Biochemist: The target is the deoxyhypusine synthase-like protein from Chlorobaculum parvum: MEERSMQKAGFLKEPIKHIGITKHNVVPMVEEMADMAFQARNLARAASIVDLMQKDKECAVILTLAGSLISAGLKQVIIDMLEHNMVDAIVSTGANIVDQDFFEALGFKHWKGSQFADDSELRELAIDRIYDTYIDEDELRVCDDTMAIIANSMQPGAYSSREFIVEMGKYIEEKGLDKNSIVYKAYEKGVPIFCPAFSDCSAGFGLVHHQWNNPDNHVSIDSVKDFRELTKIKIENDKTGIFMIGGGVPKNFTQDIVVAAEVLGYEDVSMHTYAVQITVADERDGALSGSTLKEASSWGKVDTVYEQMVFAEATVAMPLIAGYAYHKRNWEGRPERNFNAMLDAKPVNA

The starting design is a minibinder of 86 residues: SERYRQAKEAVRLAMKADQKAILSIYFGVRDEEEKERLIAEAEENLRLELMDIAKDELGDEDLYYYLRDNPELTNTQVRRAILRRR

Backbone model:
């Protein structure tokens, strides 16, 4: 056994485990928070708005994911939402979908570590650290290589990230991998996943290798096709709700589809009816991830009536908000939208 | 036209007022039976207001009677019908 492998195994001992939302009924606690102050009251109002998204059967629900969420133990929250038809589309950073969710589907884990670890020692052992969480860098390279393997098996051409992520779901199924995966459950349910900056993650490393080895004919990712496809969802669904975890590109991409619909000549498209954002960014900073839902309303993207910001860290706030909506059970009877089927169909006017 | 723009704005304001009322009911009313009753009342009031916008703002009495005669249409569908007639 390699001395390095034994040292590495000493760090990678206790896996991060994922919290689900079905086991613990948080409704009484969240209802009491409605009569508290500060972020507790904001959280309770946000939870009520996410529940309204579920109750409103005409509302398509879009979940946006930024930050490091799956590595932090939020995977099962999202899978529970998918399994219970609480989400109709996902817009995410590539890191959450490829580097973390698909990474775990390959059989790899995120590990409990220490925020105070010696980073020089970790680097020598090829261990990456996110705060108090460890990741095996050699296993991330397997994730990169798997992206190239998937791309090599596809017909050359331009695809949206959504279309490529569907192929990742098929790969999980065909290879008998771990189906407790956001990628797999979304694939199974027909829920599209969009990664607008898909090259900025393990997929980018795999695809650059794929294209380098196939310079004349290869898979390309068309991020404008992602934008077109998500905009079509908005055009076809007059009522939308956005549940935003963090900010960044996923938030802005999703908000901008209202403007994109207008650019395409659809003057009767509504702004997003419901909007909830969980973020630690201070609104006074003016940063992209800190832009308020009130500012998005002034840009014609979000209606200000059903909006709520929660200034709290996602691993604390998301299970409470999503868990509240799950246990209110207003998701029961929602139509199965299967947007992948709609988007895969040949357009009448294309 | 100016009439269409005014109707579009009137529809937007009516929808927004209804959404505000429903949020207030949903957040503030504890009894589930009363909550459902008040929500249903708000939705019916919105429907009547949207029908009045079709007649009074658009000046489209044919649309008004169409909406009256098709009570199965949701308020979202009624909104779309109003905005597509002009």
């Amino acid at each position: 056994m390699e001395e390095r492998s034994m040292q590495k195994a000493g760090f990678l001992k206790e896996p991060i485990k994922h919290i689900g939302i079905t086991k613990h009924n948080v409704v009484p606690m969240v209802e009491e928070m409605a009569d508290m102050a500060f972020q507790a009251r904001n959280l309770a109002r946000a939870a009520s708005i996410v529940d309204l998204m579920q109750k409103d059967k005409e509302c398509a629900v879009i979940l946006t994911l930024a930050g490091s969420l799956i590595s932090a133990g939020l995977k099962q929250v999202i899978i529970d939402m998918l399994e219970h038809n609480m989400v109709d589309a996902i817009v995410s950073t590539g890191a959450n979908i490829v580097d973390q969710d698909f990474f775990e589907a390959l059989g790899f884990k995120h590990w409990k570590g220490s925020q105070f670890a010696d980073d020089s020692e970790l680097r020598e052992l090829a261990i990456d650290r996110i705060y108090d969480t460890y990741i095996d860098e050699d296993e991330l390279r397997v994730c990169d290589d798997t992206m190239a393997i998937i791309a090599n098996s596809m017909q050359p051409g331009a695809y949206s990230s959504r279309e490529f992520i569907v192929e990742m779901g098929k790969y999980i199924e065909e290879k008998g991998l771990d189906k407790n995966s956001i990628v797999y459950k979304a694939y199974e349910k027909g829920v599209p996943i969009f990664c607008p900056a898909f090259s900025d993650c393990s997929a980018g490393f795999g695809l650059v290798h794929h294209q380098w080895n196939n310079p004349d004919n290869h898979v390309s990712i068309d991020s404008v096709k992602d934008f077109r496809e998500l905009t079509k969802i908005k055009i076809e669904n007059d009522k939308t709700g956005i549940f935003m975890i963090g900010g960044g590109v996923p938030k802005n991409f999703t908000q901008d589809i209202v403007v994109a619909a207008e650019v395409l000549g659809y003057e009767d498209v509504s702004m997003h009816t419901y909007a909830v954002q969980i973020t630690v960014a201070d609104e006074r900073d003016g940063a992209l991830s800190g832009s308020t839902l009130k500012e998005a309303s002034s840009w014609g993207k979000v209606d200000t009536v059903y909006e709520q910001m929660v200034f709290a860290e996602a691993t604390v706030a998301m299970p409470l908000i999503a868990g509240y909506a799950y246990h209110k059970r207003n998701w029961e009877g929602r139509p199965e939208r299967n947007f992948n089927a709609m988007l895969d169909a040949k357009p009448v006017n294309a | 036209s100016e009439r269409y723009r005014q109707a579009k704005e009137a529809v937007r304001l009516a929808m927004k007022a209804d959404q505000k009322a429903i949020l207030s009911i949903y957040f503030g009313v504890r009894d589930e039976e009363e909550k459902e009753r008040l929500i249903a009342e708000a939705e019916e009031n919105l429907r009547l207001e949207l029908m009045d916008i079709a007649k009074d703002e658009l000046g489209d009495e044919d649309l008004y009677y169409y909406l009256r005669d098709n009570p199965e249409l949701t308020n979202t569908q009624v909104r779309r019908a109003i905005l597509r007639r002009r």

Where does it sit?

Structural biologist: Binder helix 1 lies across the target from Val305 and Tyr306 to a helix bearing Arg45, Asp51 and Leu52. Helix 2 faces target Lys55 and Lys328, while helix 4 meets acidic target loops carrying Glu58, Asp238 and Asp268. These structures and all binding effects are computed, not measured, and may be mistaken.

Biochemist: With that as the working design, what do Tyr26→Lys and Glu32→Trp do together?

Structural biologist: Tyr26, in helix 1, hydrogen-bonds to target Asp51 and Asn330 and rests against Leu52 and Lys55. Glu32, in helix 2, forms a salt bridge with target Lys328. The pair is predicted to diminish binding. No reliable pose emerges, and losing either the ring or the charge pair could be responsible.

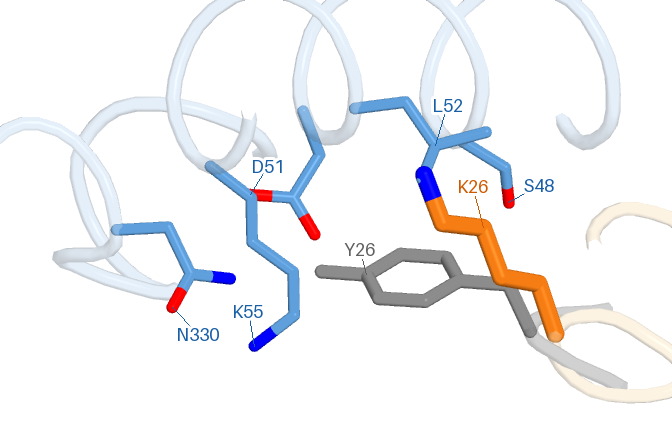
Tyr26→Lys is overlaid on the earlier pose near target Asp51, Leu52 and Lys55, with the old side chain gray, the new one orange and target residues blue. Throughout, dashed lines are the polar contacts of just the one model drawn; the text follows the consensus of the predictions, so the two can differ.

Biochemist: What about Glu32→Tyr with Gln77→Glu?

Structural biologist: Glu32 pairs with target Lys328, and Gln77, in helix 4, only grazes target Glu58. Computed binding goes down, and the binder's placement becomes uncertain. Removing a salt bridge or putting an acid near another acid might each hurt.

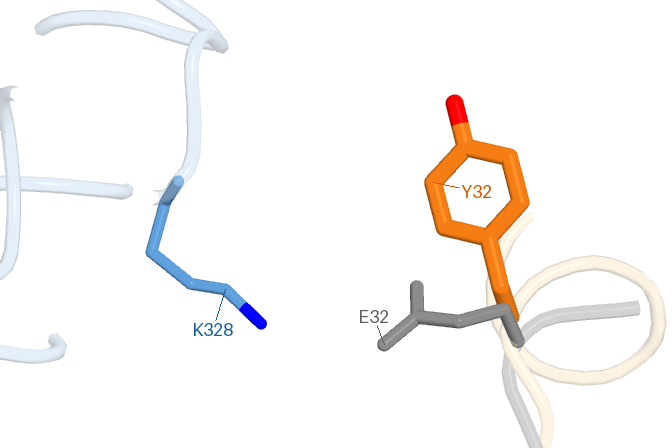
Glu32→Tyr is shown beside target Lys328.

Biochemist: And Arg79→Leu alone?

Structural biologist: Arg79, in helix 4, forms a salt bridge with target Asp238 and hydrogen-bonds to Ser270 and the Asp268 backbone. The edit is predicted to be harmful. There is no dependable pose to inspect, but leucine's side chain can make none of those bonds, which probably explains the loss.

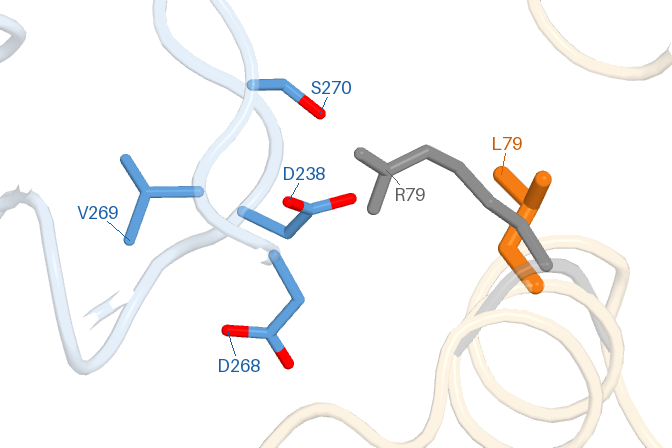
Arg79→Leu is overlaid on the earlier pose near target Asp238, Asp268 and Ser270.

Biochemist: How does Arg79→Met fare?

Structural biologist: It replaces the same arginine between target Asp238, Asp268 and Ser270, and computed binding again goes down, with no settled pose. Methionine is long and flexible, so this spot seems to need arginine's charge or hydrogen bonding as well as reach.

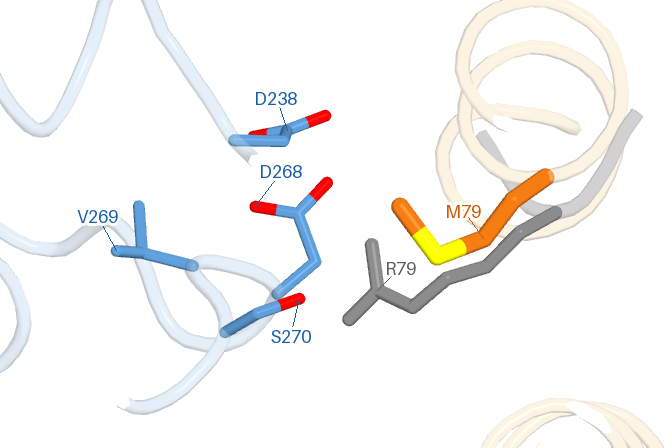
Arg79→Met is shown with target Asp238, Asp268 and Ser270.

Biochemist: What happens with Tyr26→Gln and Phe27→Arg?

Structural biologist: Tyr26 sits against target Asp51 and Leu52, and its neighbor Phe27 against target Ala34 and Arg45. This variant is predicted to diminish binding and cannot be placed reliably. Losing both rings may cost packing, and the new arginine may repel target Arg45.

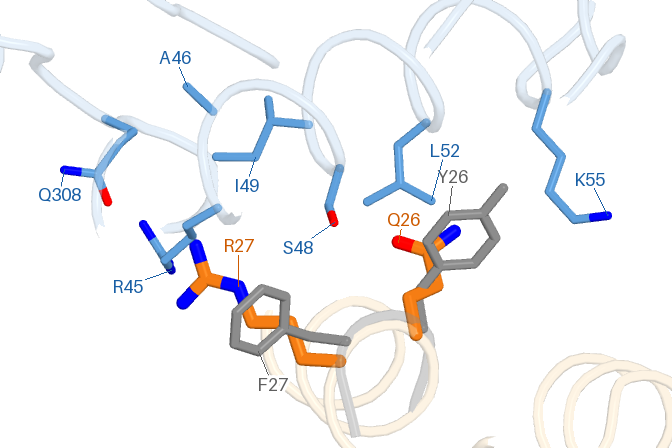
Tyr26→Gln and Phe27→Arg are overlaid on the earlier pose near target Arg45, Ser48 and Leu52.

Biochemist: And Ile22→Val?

Structural biologist: Ile22, in helix 1, brushes target Leu52 and Tyr306. The edit is predicted to be harmless, though without benefit, and is not kept. Valine still skims Tyr306, suggesting that the missing methyl group contributes little.

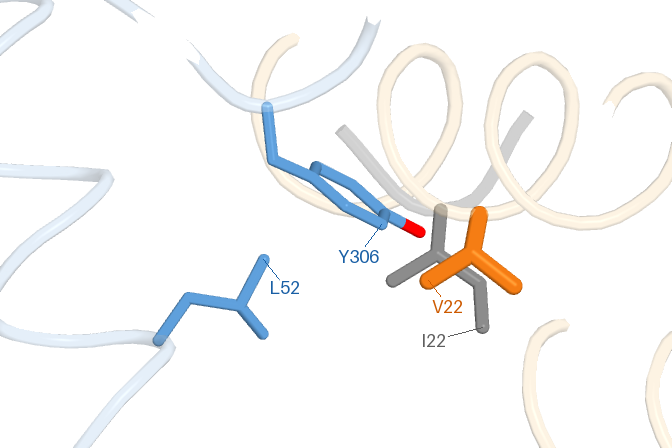
Ile22→Val is shown with target Leu52 and Tyr306.

Biochemist: What of Lys16→Asn with Gln19→Phe?

Structural biologist: Both lie in helix 1. Lys16 touches target Val305, while Gln19 lies against target Tyr306 and makes a backbone hydrogen bond with it. Computed binding goes down, leaving no trustworthy pose. A shorter side chain at 16 or a bulky ring at 19 could disturb the fit to this loop.

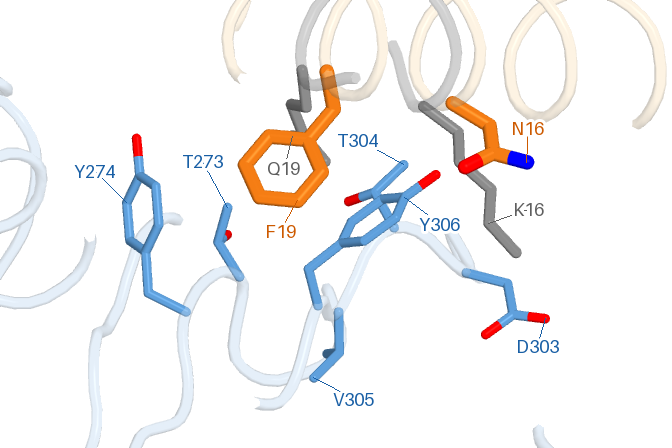
Lys16→Asn and Gln19→Phe are shown near target Asp303, Val305 and Tyr306.

Biochemist: And Gln19→Glu with Tyr26→Gln?

Structural biologist: These replace the binder's contacts with target Tyr306 and with the Asp51 and Leu52 patch, respectively. Together they are predicted to be harmful, and the pose is unresolved. Every variant lacking Tyr26 so far does worse, but each has a second edit, here a charge that may be costly to bury.

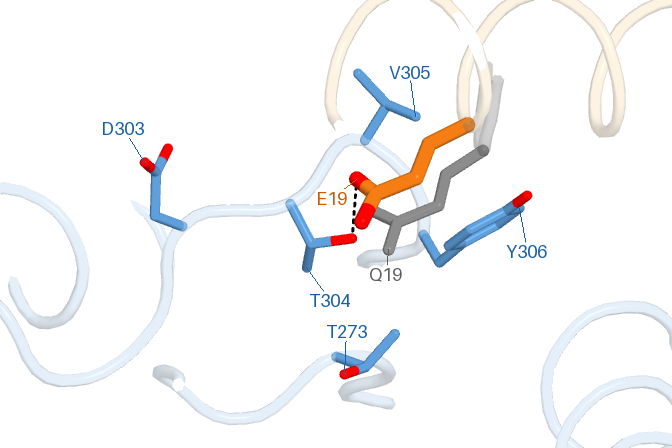
Gln19→Glu is shown near target Asp303, Val305 and Tyr306.

Biochemist: How about Phe27→Tyr with Gln77→Met?

Structural biologist: Phe27 contacts target Ala34 and Arg45, and Gln77 sits at the fringe of target Glu58. The variant is predicted to diminish binding, with no convincing pose. The added hydroxyl may fit poorly, but the methionine could equally be responsible.

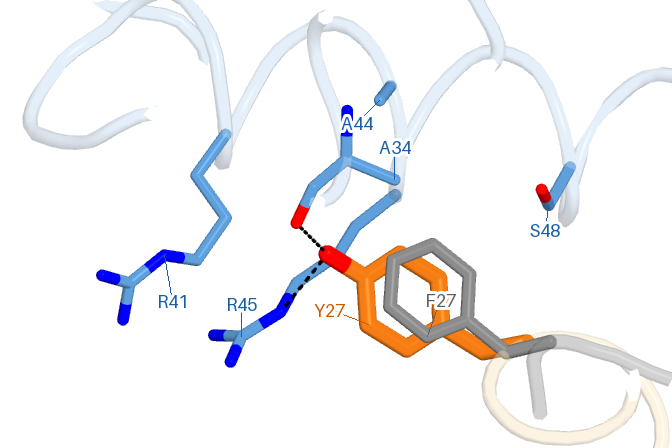
Phe27→Tyr is shown near target Ala34, Arg45 and Ser48.

Biochemist: What does Gln19→Phe do by itself?

Structural biologist: It removes the glutamine beside target Tyr306, and computed binding goes down even with binder Lys16 intact. The placement is uncertain, but this loop plausibly prefers a slim, polar partner to a rigid ring. The starting sequence remains the working design.

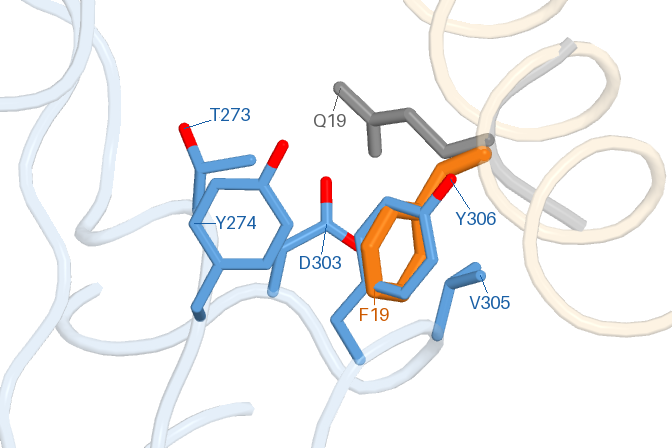
Gln19→Phe is overlaid on the earlier pose near target Thr273, Val305 and Tyr306.

Biochemist: What about Lys20→Glu with Thr76→Gln?

Structural biologist: Lys20, in helix 1, hardly reaches target Val305. Thr76, in helix 4, hydrogen-bonds to target Glu58 and touches Asp238. The pair is predicted to boost binding, and both edits enter the working design.

Glu20 now rests on target Val305. Gln76 gives up Glu58, hydrogen-bonds to target Asp238 and Ser270, and lies against Lys239. Binder Gln19 also shifts its hydrogen bond from target Tyr306 to the Val305 backbone. The longer amide at 76 may reach better partners, though helix 1 could contribute as much.

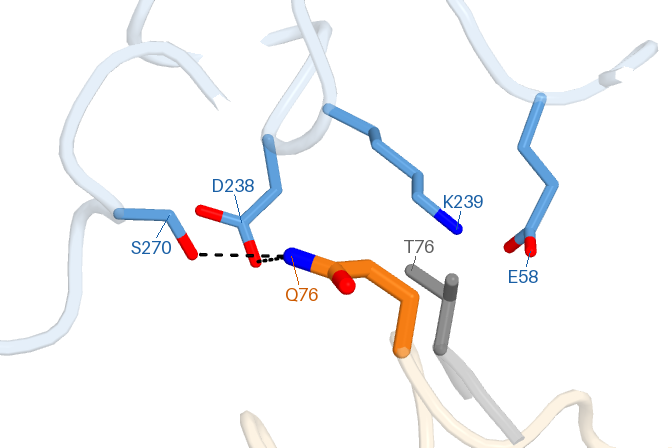
Thr76→Gln is shown with target Glu58, Asp238, Lys239 and Ser270.

Biochemist: And Thr74→Ser on that background?

Structural biologist: Thr74, in a binder loop, nestles against target Glu58 and hydrogen-bonds to it. Computed binding stays about level, so threonine remains. Serine keeps the bond without the packing, suggesting that the methyl group is dispensable. The salt bridge from binder Glu32 to target Lys328 also disappears at no evident cost.

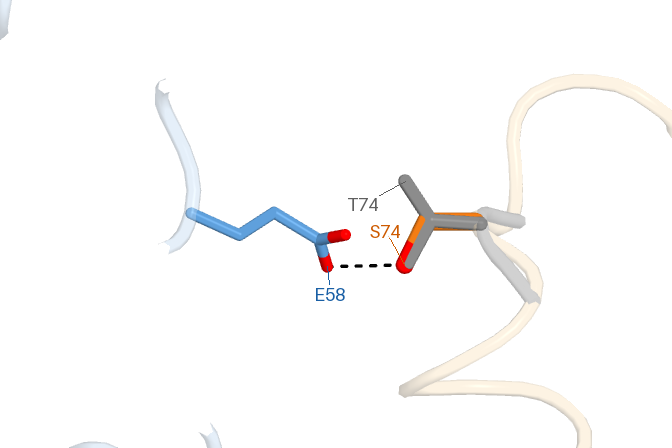
Thr74→Ser is shown beside target Glu58.

Biochemist: How does Phe27→Met fare?

Structural biologist: In the working design, Phe27 lies against target Arg45 and Ser48. Computed binding goes up, and the edit is kept. Met27 retains the Arg45 contact and binder Arg30 now meets target Glu31, while helix 4 loses some contacts with target Asp268 and Ser270. A flexible nonpolar chain may settle more easily along Arg45, but the contacts do not clearly explain the gain.

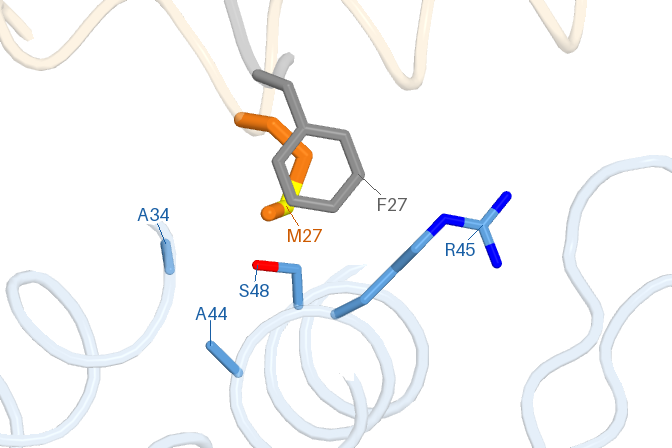
Phe27→Met is shown near target Ala34, Arg45 and Ser48.

Biochemist: What about Gln6→Arg?

Structural biologist: Gln6, early in helix 1, has no lasting contact with the target. The edit is predicted to be harmless but no better, and is left out. Arginine finds no steady partner either, probably because it is too far from the interface.

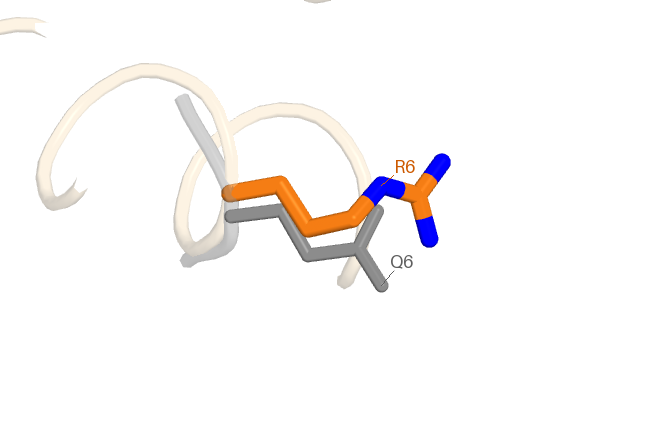
Gln6→Arg is shown with no target residue close enough to draw.

Biochemist: And Ile39→Met?

Structural biologist: Ile39, in helix 2, makes only glancing contact with target Lys55. The edit is predicted to boost binding greatly and joins the working design. Met39 lies against Lys55, probably because its longer, unbranched chain reaches the lysine's hydrocarbon stem. Binder Tyr26 also trades its hydrogen bond to target Asn330 for one to Tyr324, and binder Met27 gains contact with target Ser48, so some benefit may come from the surrounding patch resettling.

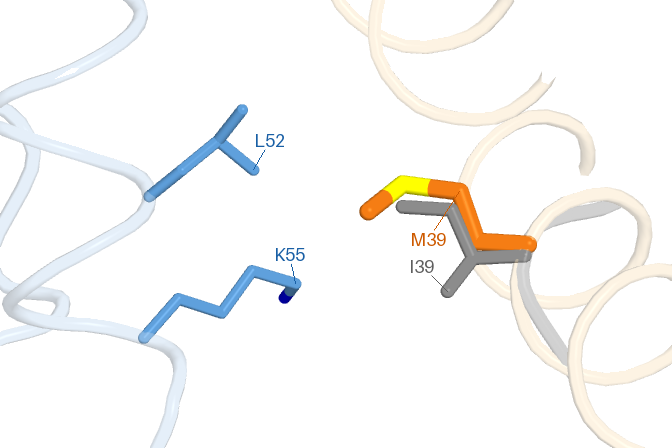
Ile39→Met is shown with target Leu52 and Lys55.

Biochemist: Which design is best overall?

Structural biologist: The one carrying Lys20→Glu, Phe27→Met, Ile39→Met and Thr76→Gln, which has a confidently modelled interface and far better predicted binding than the start: SERYRQAKEAVRLAMKADQEAILSIYMGVRDEEEKERLMAEAEENLRLELMDIAKDELGDEDLYYYLRDNPELTNQQVRRAILRRR

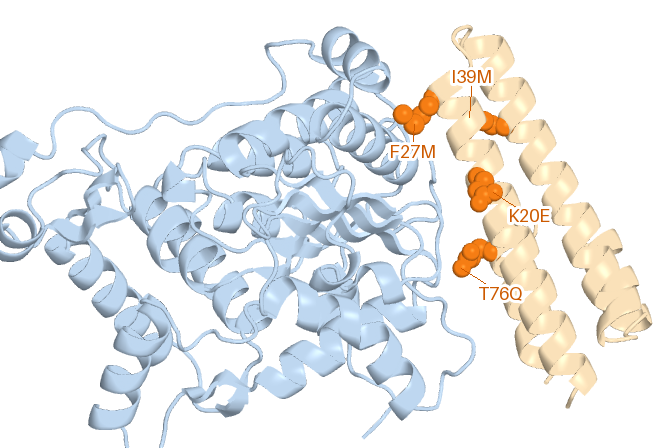
The whole final complex shows the target in pale blue and the binder in pale orange, with side chains that differ from the start as orange spheres.

Biochemist: So what does this target want from a binder?

Structural biologist: Along the target helix, the predictions favor flexible nonpolar side chains, with binder Met27 against Arg45 and especially Met39 against Lys55. They also support keeping binder Tyr26, which combines ring packing with hydrogen bonds to target Asp51 and Tyr324, although no variant tests it alone.

At the acidic loops they favor hydrogen-bond donors: binder Arg79 and Gln76 near target Asp238 and Ser270, with the untested Arg80 and Arg84 pairing with target Asp268. Beside target Val305 and Tyr306, they favor binder Gln19 and Glu20, though Glu20 and Gln76 are supported only as a pair.

They argue against leucine or methionine at binder position 79 and phenylalanine at 19, while the edits at 6, 22 and 74 matter little. Methionine thus appears useful where it can lie along a target side chain, and costly where it replaces a network of polar bonds.